User: The target is the phosphopantetheine-binding protein from a Caulobacter species.

Target sequence: MSAQAMVKQDGGQDSVRRVLALVDAMLARKQRPAAAPDGDLREAGLSSLDTVNLMLAVEGEFDLFLPQDEMTPENFRSAEAIARLVERVA

Starting nanobody, numbered sequentially like the target: QVQLVESGGGLVQPRGSLRLSCAASGFTLDSFLVSWYRQAPGKEREMVSTITTGIGYTNYSDSVKGRFTISRDNAKNTVYLHMNSLKPEDTAVYYCNARSLGFNPWGQGTQVTVSS

Modelled complex:
Amino acid sequence: MSAQAMVKQDGGQDSVRRVLALVDAMLARKQRPAAAPDGDLREAGLSSLDTVNLMLAVEGEFDLFLPQDEMTPENFRSAEAIARLVERVA
Amino acid sequence: QVQLVESGGGLVQPRGSLRLSCAASGFTLDSFLVSWYRQAPGKEREMVSTITTGIGYTNYSDSVKGRFTISRDNAKNTVYLHMNSLKPEDTAVYYCNARSLGFNPWGQGTQVTVSS
Repeated sequence: MSAQAMVKQDGGQDSVRRVLALVDAMLARKQRPAAAPDGDLREAGLSSLDTVNLMLAVEGEFDLFLPQDEMTPENFRSAEAIARLVERVA
Repeated sequence: QVQLVESGGGLVQPRGSLRLSCAASGFTLDSFLVSWYRQAPGKEREMVSTITTGIGYTNYSDSVKGRFTISRDNAKNTVYLHMNSLKPEDTAVYYCNARSLGFNPWGQGTQVTVSS
């Protein structure tokens, strides 16, 4: 089964894949396994500083500015949650 | 005082190269999204390239992929845009922006002109 076949269509398949690429690059630098699309990113090993860097990378990847009041723990809990935020803001 | 200062623009022939610099003063580019934008006369400003200075993630617009490279030198508090294979359509004012939570300074712009 390919990795793409495991990605749910919530929040758009392309958006989730693009967010996962950012997340997994950060996890790889910390020598941690790839995240599931719905996996809790703090439990996967992302620190508070990692979350700030992820927010910035998401803004860069999607060429958008995330409103500060949308940068919440709930919206950044998983790659799928981030993708839903991106599609809602876009 | 807080500033971003672009430099390195100028007049260049087609297929030529330039390196733009965006130097920060008054603050450290530690965890910022630094972006180059450009605006040609009569056109909307468009994103050219971005880099996250904390982790080095980069992105490029389709129009510059393969020709431009963004890089950072955190020791010099500077982000660079290496522009190769320049075309007349690259003619624009290039602006540097640095963004972090609640802080979003812009540079003044530097003119790049590619002769047609």

Model: All structures and effects here come from computational predictions of the interface, not from measurements.

User: Does the G102N variant show enhanced predicted affinity over the starting design?

Model: No, diminished. The binder's G102, in CDR3, only grazes target Q68, and with asparagine the complex cannot be modelled reliably. The loop may need glycine's flexibility or small size. The starting design remains the template, the best so far, on which each step builds.

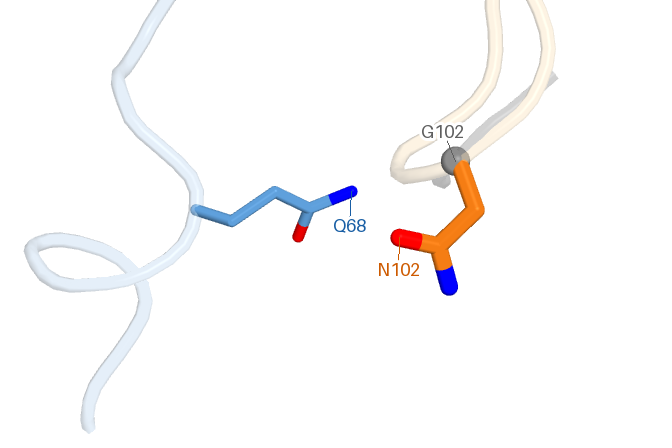
G102N overlaid on the earlier pose near target Q68, with the old side chain gray, the new one orange and target residues blue. Only one of the repeated predictions is pictured each time, with dashes for its possible hydrogen bonds; the text follows the consensus of the predictions, so the two can differ.

User: Does S31H with R99H improve modelled complementarity with the target?

Model: No, predicted binding worsens. S31 in CDR1 brushes target L49, N53 and L56. R99 in CDR3 packs against target F65, forms a salt bridge with E59 and hydrogen-bonds to the L66 backbone. The variant's placement is uncertain. Histidine, shorter and mostly neutral, could forfeit that salt bridge, but either mutation may be responsible.

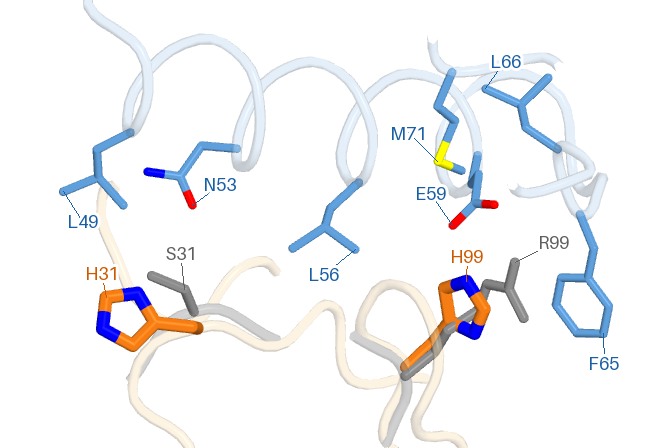
S31H and R99H overlaid on the earlier pose, near target L49, N53, E59 and F65.

User: What is your best estimate of whether S31Y with Y57H strengthens, weakens or preserves binding?

Model: Strengthens it greatly, by this estimate, making this the template. Y31 packs against target L49 and N53, which serine hardly reached. In CDR2, H57 keeps tyrosine's contact with target L22 and hydrogen bond to E61, but gives up packing on A57 and E61. The binder's N59 also loses its hydrogen bond to the E61 backbone. This step alone cannot divide the credit.

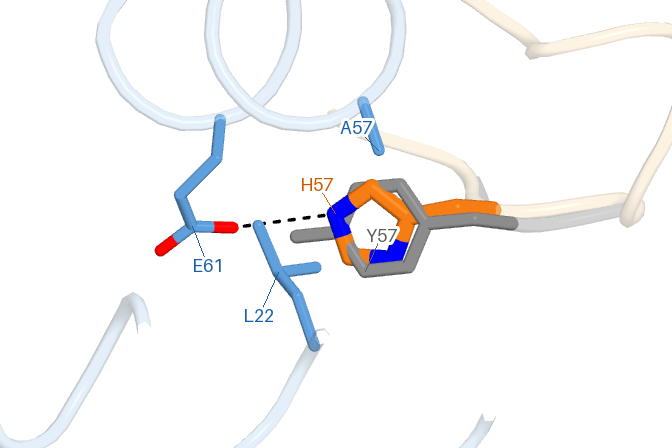
Y57H beside target L22, A57 and E61.

User: Hypothetically, would reverting with H57Y make predicted binding worse or better?

Model: Much worse. H57 touches target L22 and hydrogen-bonds to E61, whereas restoring tyrosine leaves no dependable pose. Histidine therefore seems important to the previous gain, at least alongside Y31. Its smaller ring may fit better, though tyrosine made both contacts in the starting design.

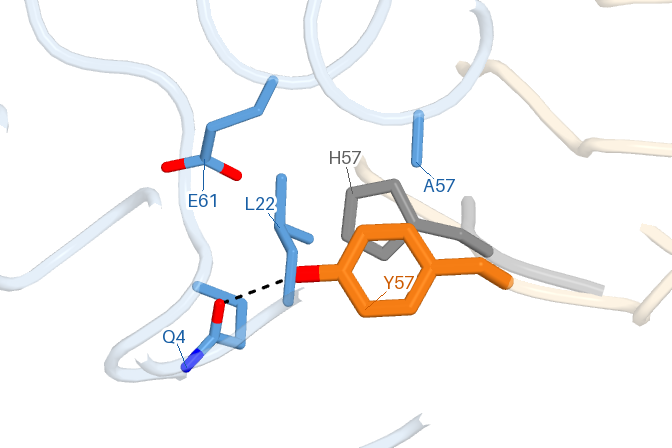
H57Y beside target L22, A57 and E61.

User: Evaluate how N59K affects this binder compared with the template.

Model: It probably underperforms the template by a wide margin. The binder's N59, in CDR2, hydrogen-bonds to the backbone of target G60. With lysine, no convincing complex emerges. A long, charged side chain may be unable to reproduce the short amide's bond.

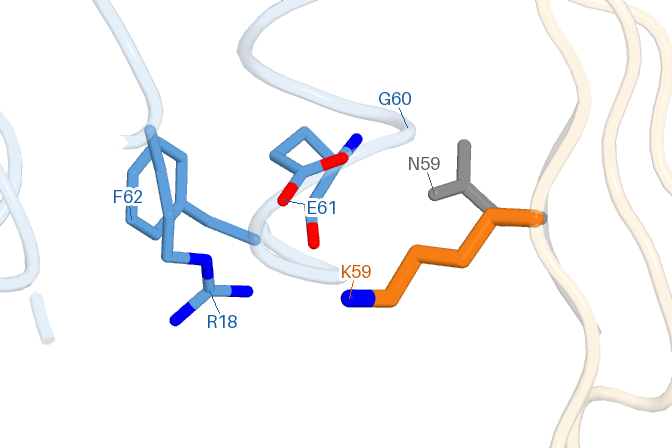
N59K overlaid on the earlier pose, near target G60 and E61.

User: Tell me plainly whether T50I is predicted to help or harm binding.

Model: Harms, severely. T50 in CDR2 makes only glancing contact with target G60, and the isoleucine variant has no trustworthy placement. Glycine leaves the target's backbone exposed, so a bulkier group that cannot hydrogen-bond may suit this spot poorly.

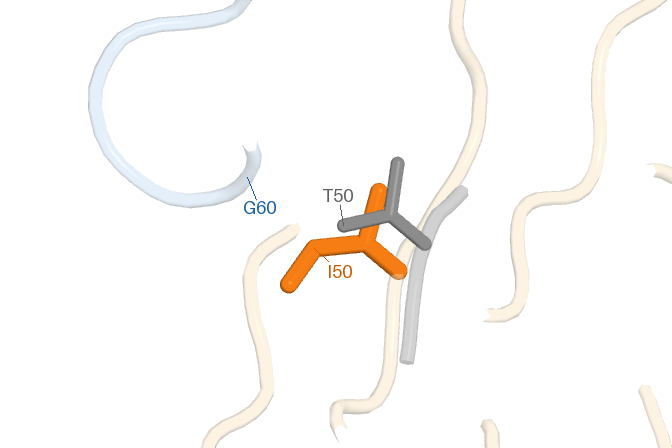
T50I beside target G60.

User: Does Y31N show enhanced predicted affinity over the template?

Model: Yes, enhanced, and it becomes the template. The binder's N31 retains tyrosine's packing against target L49 and N53 and adds a hydrogen bond to N53. Amides can both donate and accept hydrogen bonds, and this pairing plausibly explains the gain.

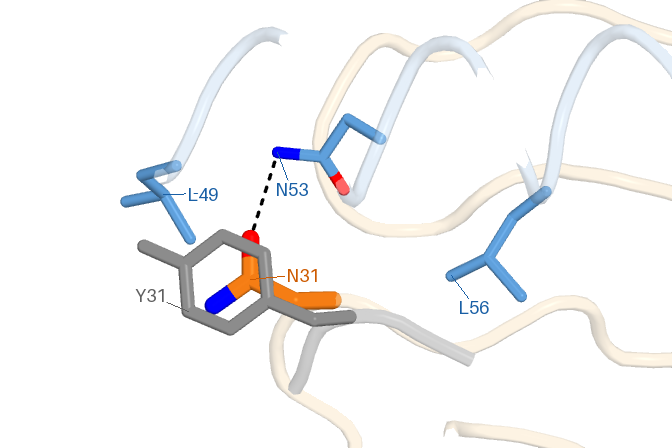
Y31N beside target L49, N53 and L56.

User: Does S100D improve the modelled fit with the target?

Model: No, predicted binding worsens sharply. S100 in CDR3 lightly touches target L56, while aspartate leaves the binding arrangement unresolved. Placing a charge against leucine could cost hydration without supplying a partner.

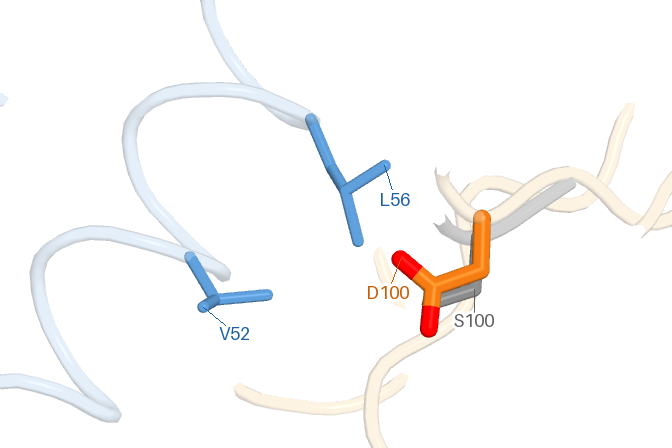
S100D overlaid on the earlier pose, near target V52 and L56.

User: By your best estimate, does L101V strengthen, weaken or preserve binding?

Model: Weakens it, by this estimate. L101 in CDR3 rests against target M71, but valine keeps no consistent contact with the target. Although still hydrophobic, it is probably too short to reach the methionine.

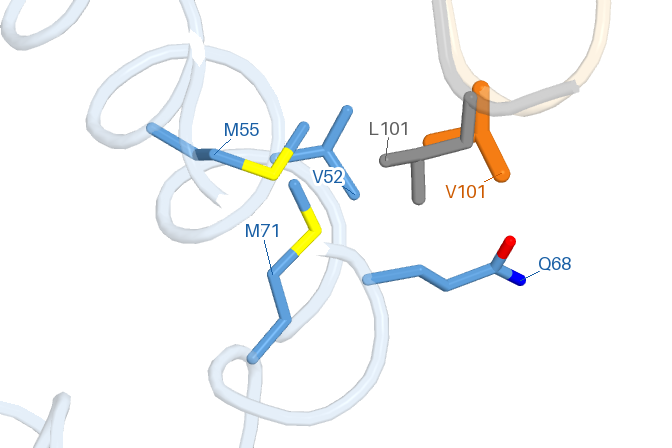
L101V near target V52, Q68 and M71.

User: Would T50N hypothetically make this a worse binder or a better one?

Model: Better, as predicted, so it joins the template. Where threonine only skimmed target G60, N50 packs against it and hydrogen-bonds to its backbone. Given the isoleucine result, a well-placed polar group seems to matter more here than added bulk.

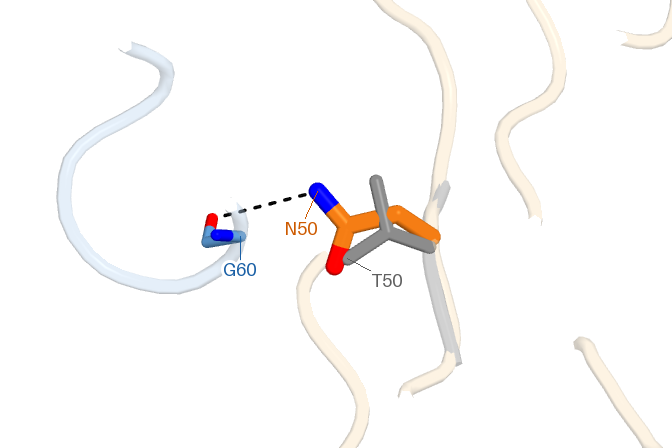
T50N beside target G60.

User: How does I55W with R99Y compare with the template?

Model: It probably falls far short. I55 in CDR2 packs against target M26 and N53, while the binder's R99 lies against F65 and pairs with E59. The variant cannot be positioned with confidence. Tryptophan may crowd its site and tyrosine removes the positive charge, but their effects cannot be separated.

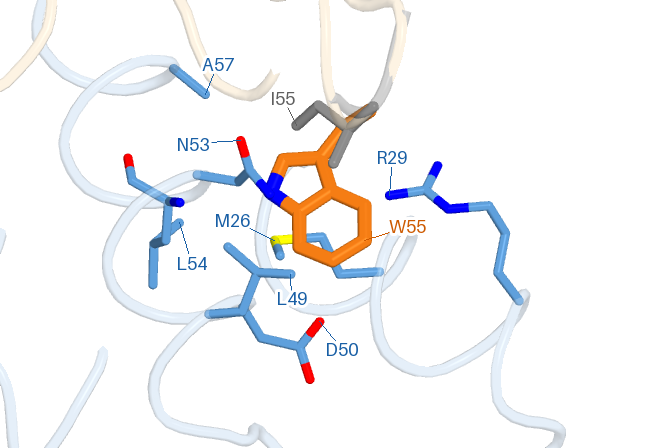
I55W overlaid on the earlier pose, near target M26, R29 and N53.

User: Plainly, do the predictions say N31D with N59D helps or harms?

Model: Harms, heavily. The binder's N31 hydrogen-bonds to target N53, and its N59 to the G60 backbone. With both aspartates, the pose is in doubt. Each mutation replaces an amide capable of donating hydrogen bonds with a negative charge, so either could contribute.

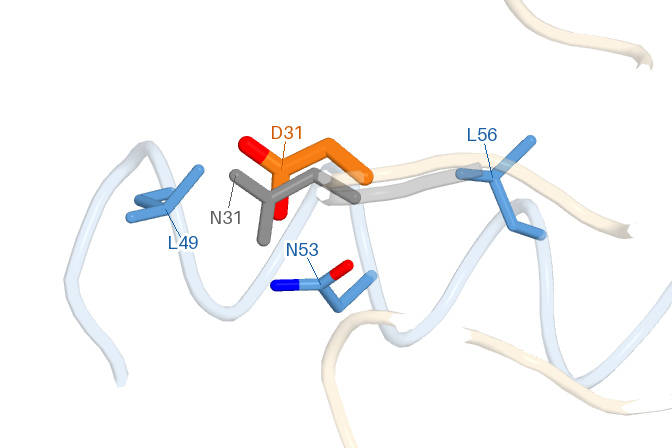
N31D overlaid on the earlier pose, near target L49, N53 and L56.

User: Is T52E expected to enhance affinity over the template?

Model: No, predicted affinity is greatly diminished. The binder's T52, in CDR2, sits against L56 and A57 on a target helix. Glutamate yields no credible complex, perhaps because it is too long and too charged for that nonpolar patch.

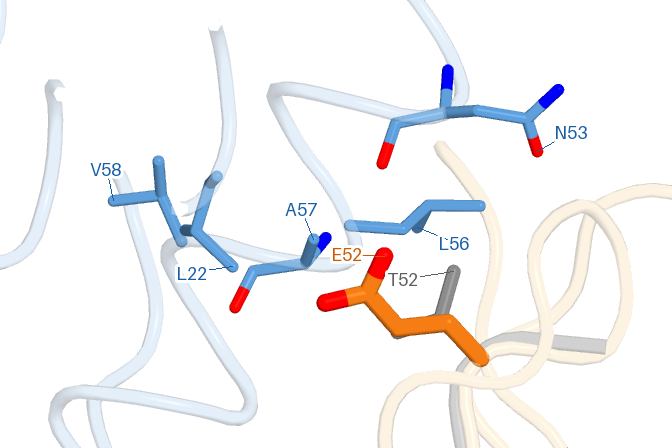
T52E overlaid on the earlier pose, near target L56 and A57.

User: Does N59D alone improve modelled complementarity?

Model: No, predicted binding worsens greatly. The template's N59 bonds to the target G60 backbone, and aspartate leaves the pose unsettled. This mutation could account for the earlier double aspartate's result, leaving N31D's effect unknown. Since lysine also fares badly, the position seems to need a short, neutral hydrogen-bond donor.

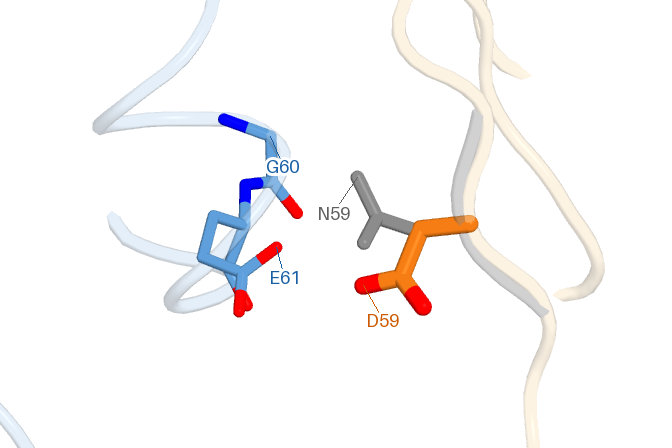
N59D overlaid on the earlier pose, near target G60 and E61.

User: Would you estimate that R99L strengthens, weakens or preserves binding?

Model: Weakens it greatly, by this estimate. The binder's R99 packs against target E59 and F65 and forms a salt bridge to E59. Leucine offers nonpolar surface but no charge, and gives no reliable pose. Arginine's reach and charge appear important, consistent with the paired mutations that put histidine or tyrosine here.

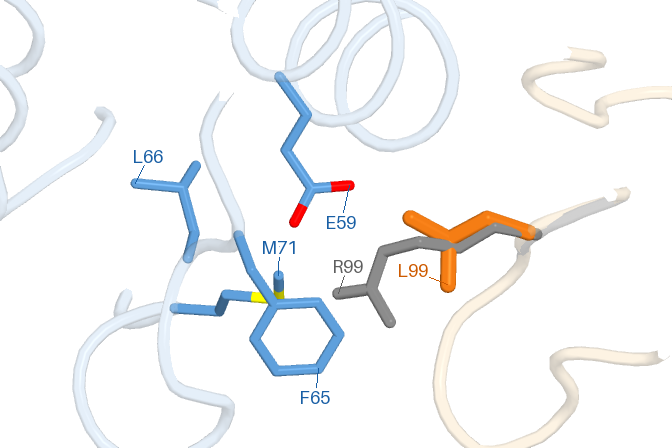
R99L overlaid on the earlier pose, near target E59, F65 and L66.

User: Hypothetically, would N31Y make predicted binding worse or better?

Model: Worse. Tyrosine still packs against target L49 and N53 but loses the hydrogen bond to N53. The preference for asparagine at binder position 31 thus holds with N50 present too, supporting that bond's value.

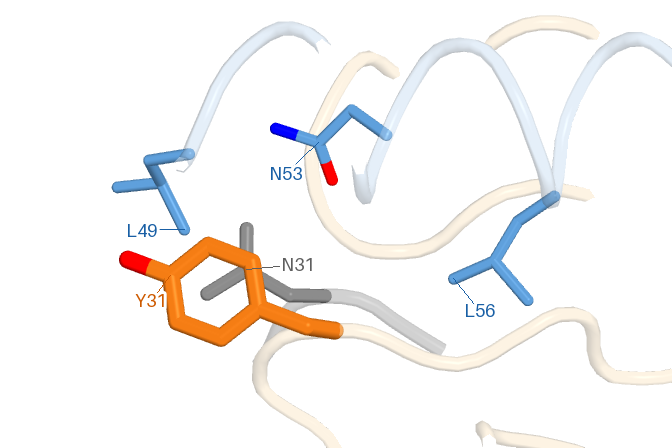
N31Y beside target L49, N53 and L56.

User: Which design is best overall, and what does this target want from a binder?

Model: The template carrying S31N, T50N and Y57H is best. It is predicted to bind far better than the starting design, with a confidently modelled interface.

Final sequence: QVQLVESGGGLVQPRGSLRLSCAASGFTLDNFLVSWYRQAPGKEREMVSNITTGIGHTNYSDSVKGRFTISRDNAKNTVYLHMNSLKPEDTAVYYCNARSLGFNPWGQGTQVTVSS

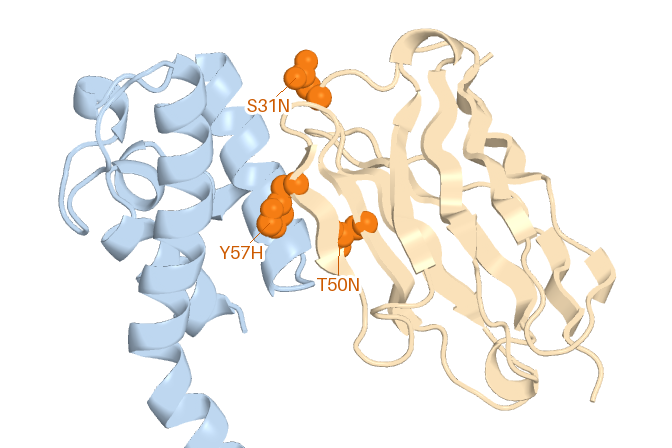
The final complex, with the target pale blue, the binder pale orange and side chains that differ from the start as orange spheres.

The predictions favor compact polar side chains with specific partners: binder N31 for target N53, binder N50 and N59 for the target G60 backbone, and binder H57 for target E61 and L22. They also favor a long, positive R99 against target E59 and F65.

Packing supplies the rest. The binder's small T52 meets target L56 and A57, and its L101 reaches target M71. Binder I55 lies against target M26 and N53, though it is never changed alone. Binder L33 covers target L56, E59 and G60, and framework M47 touches target D63, but neither is varied.

On the binder, the predictions argue against negative charge at 52 or 100, either charge at 59, isoleucine at 50, tyrosine in place of N31 or H57, replacing R99, shortening L101, and asparagine at 102. Most of these variants lack a reliable pose, so the chemical reasons remain inferences.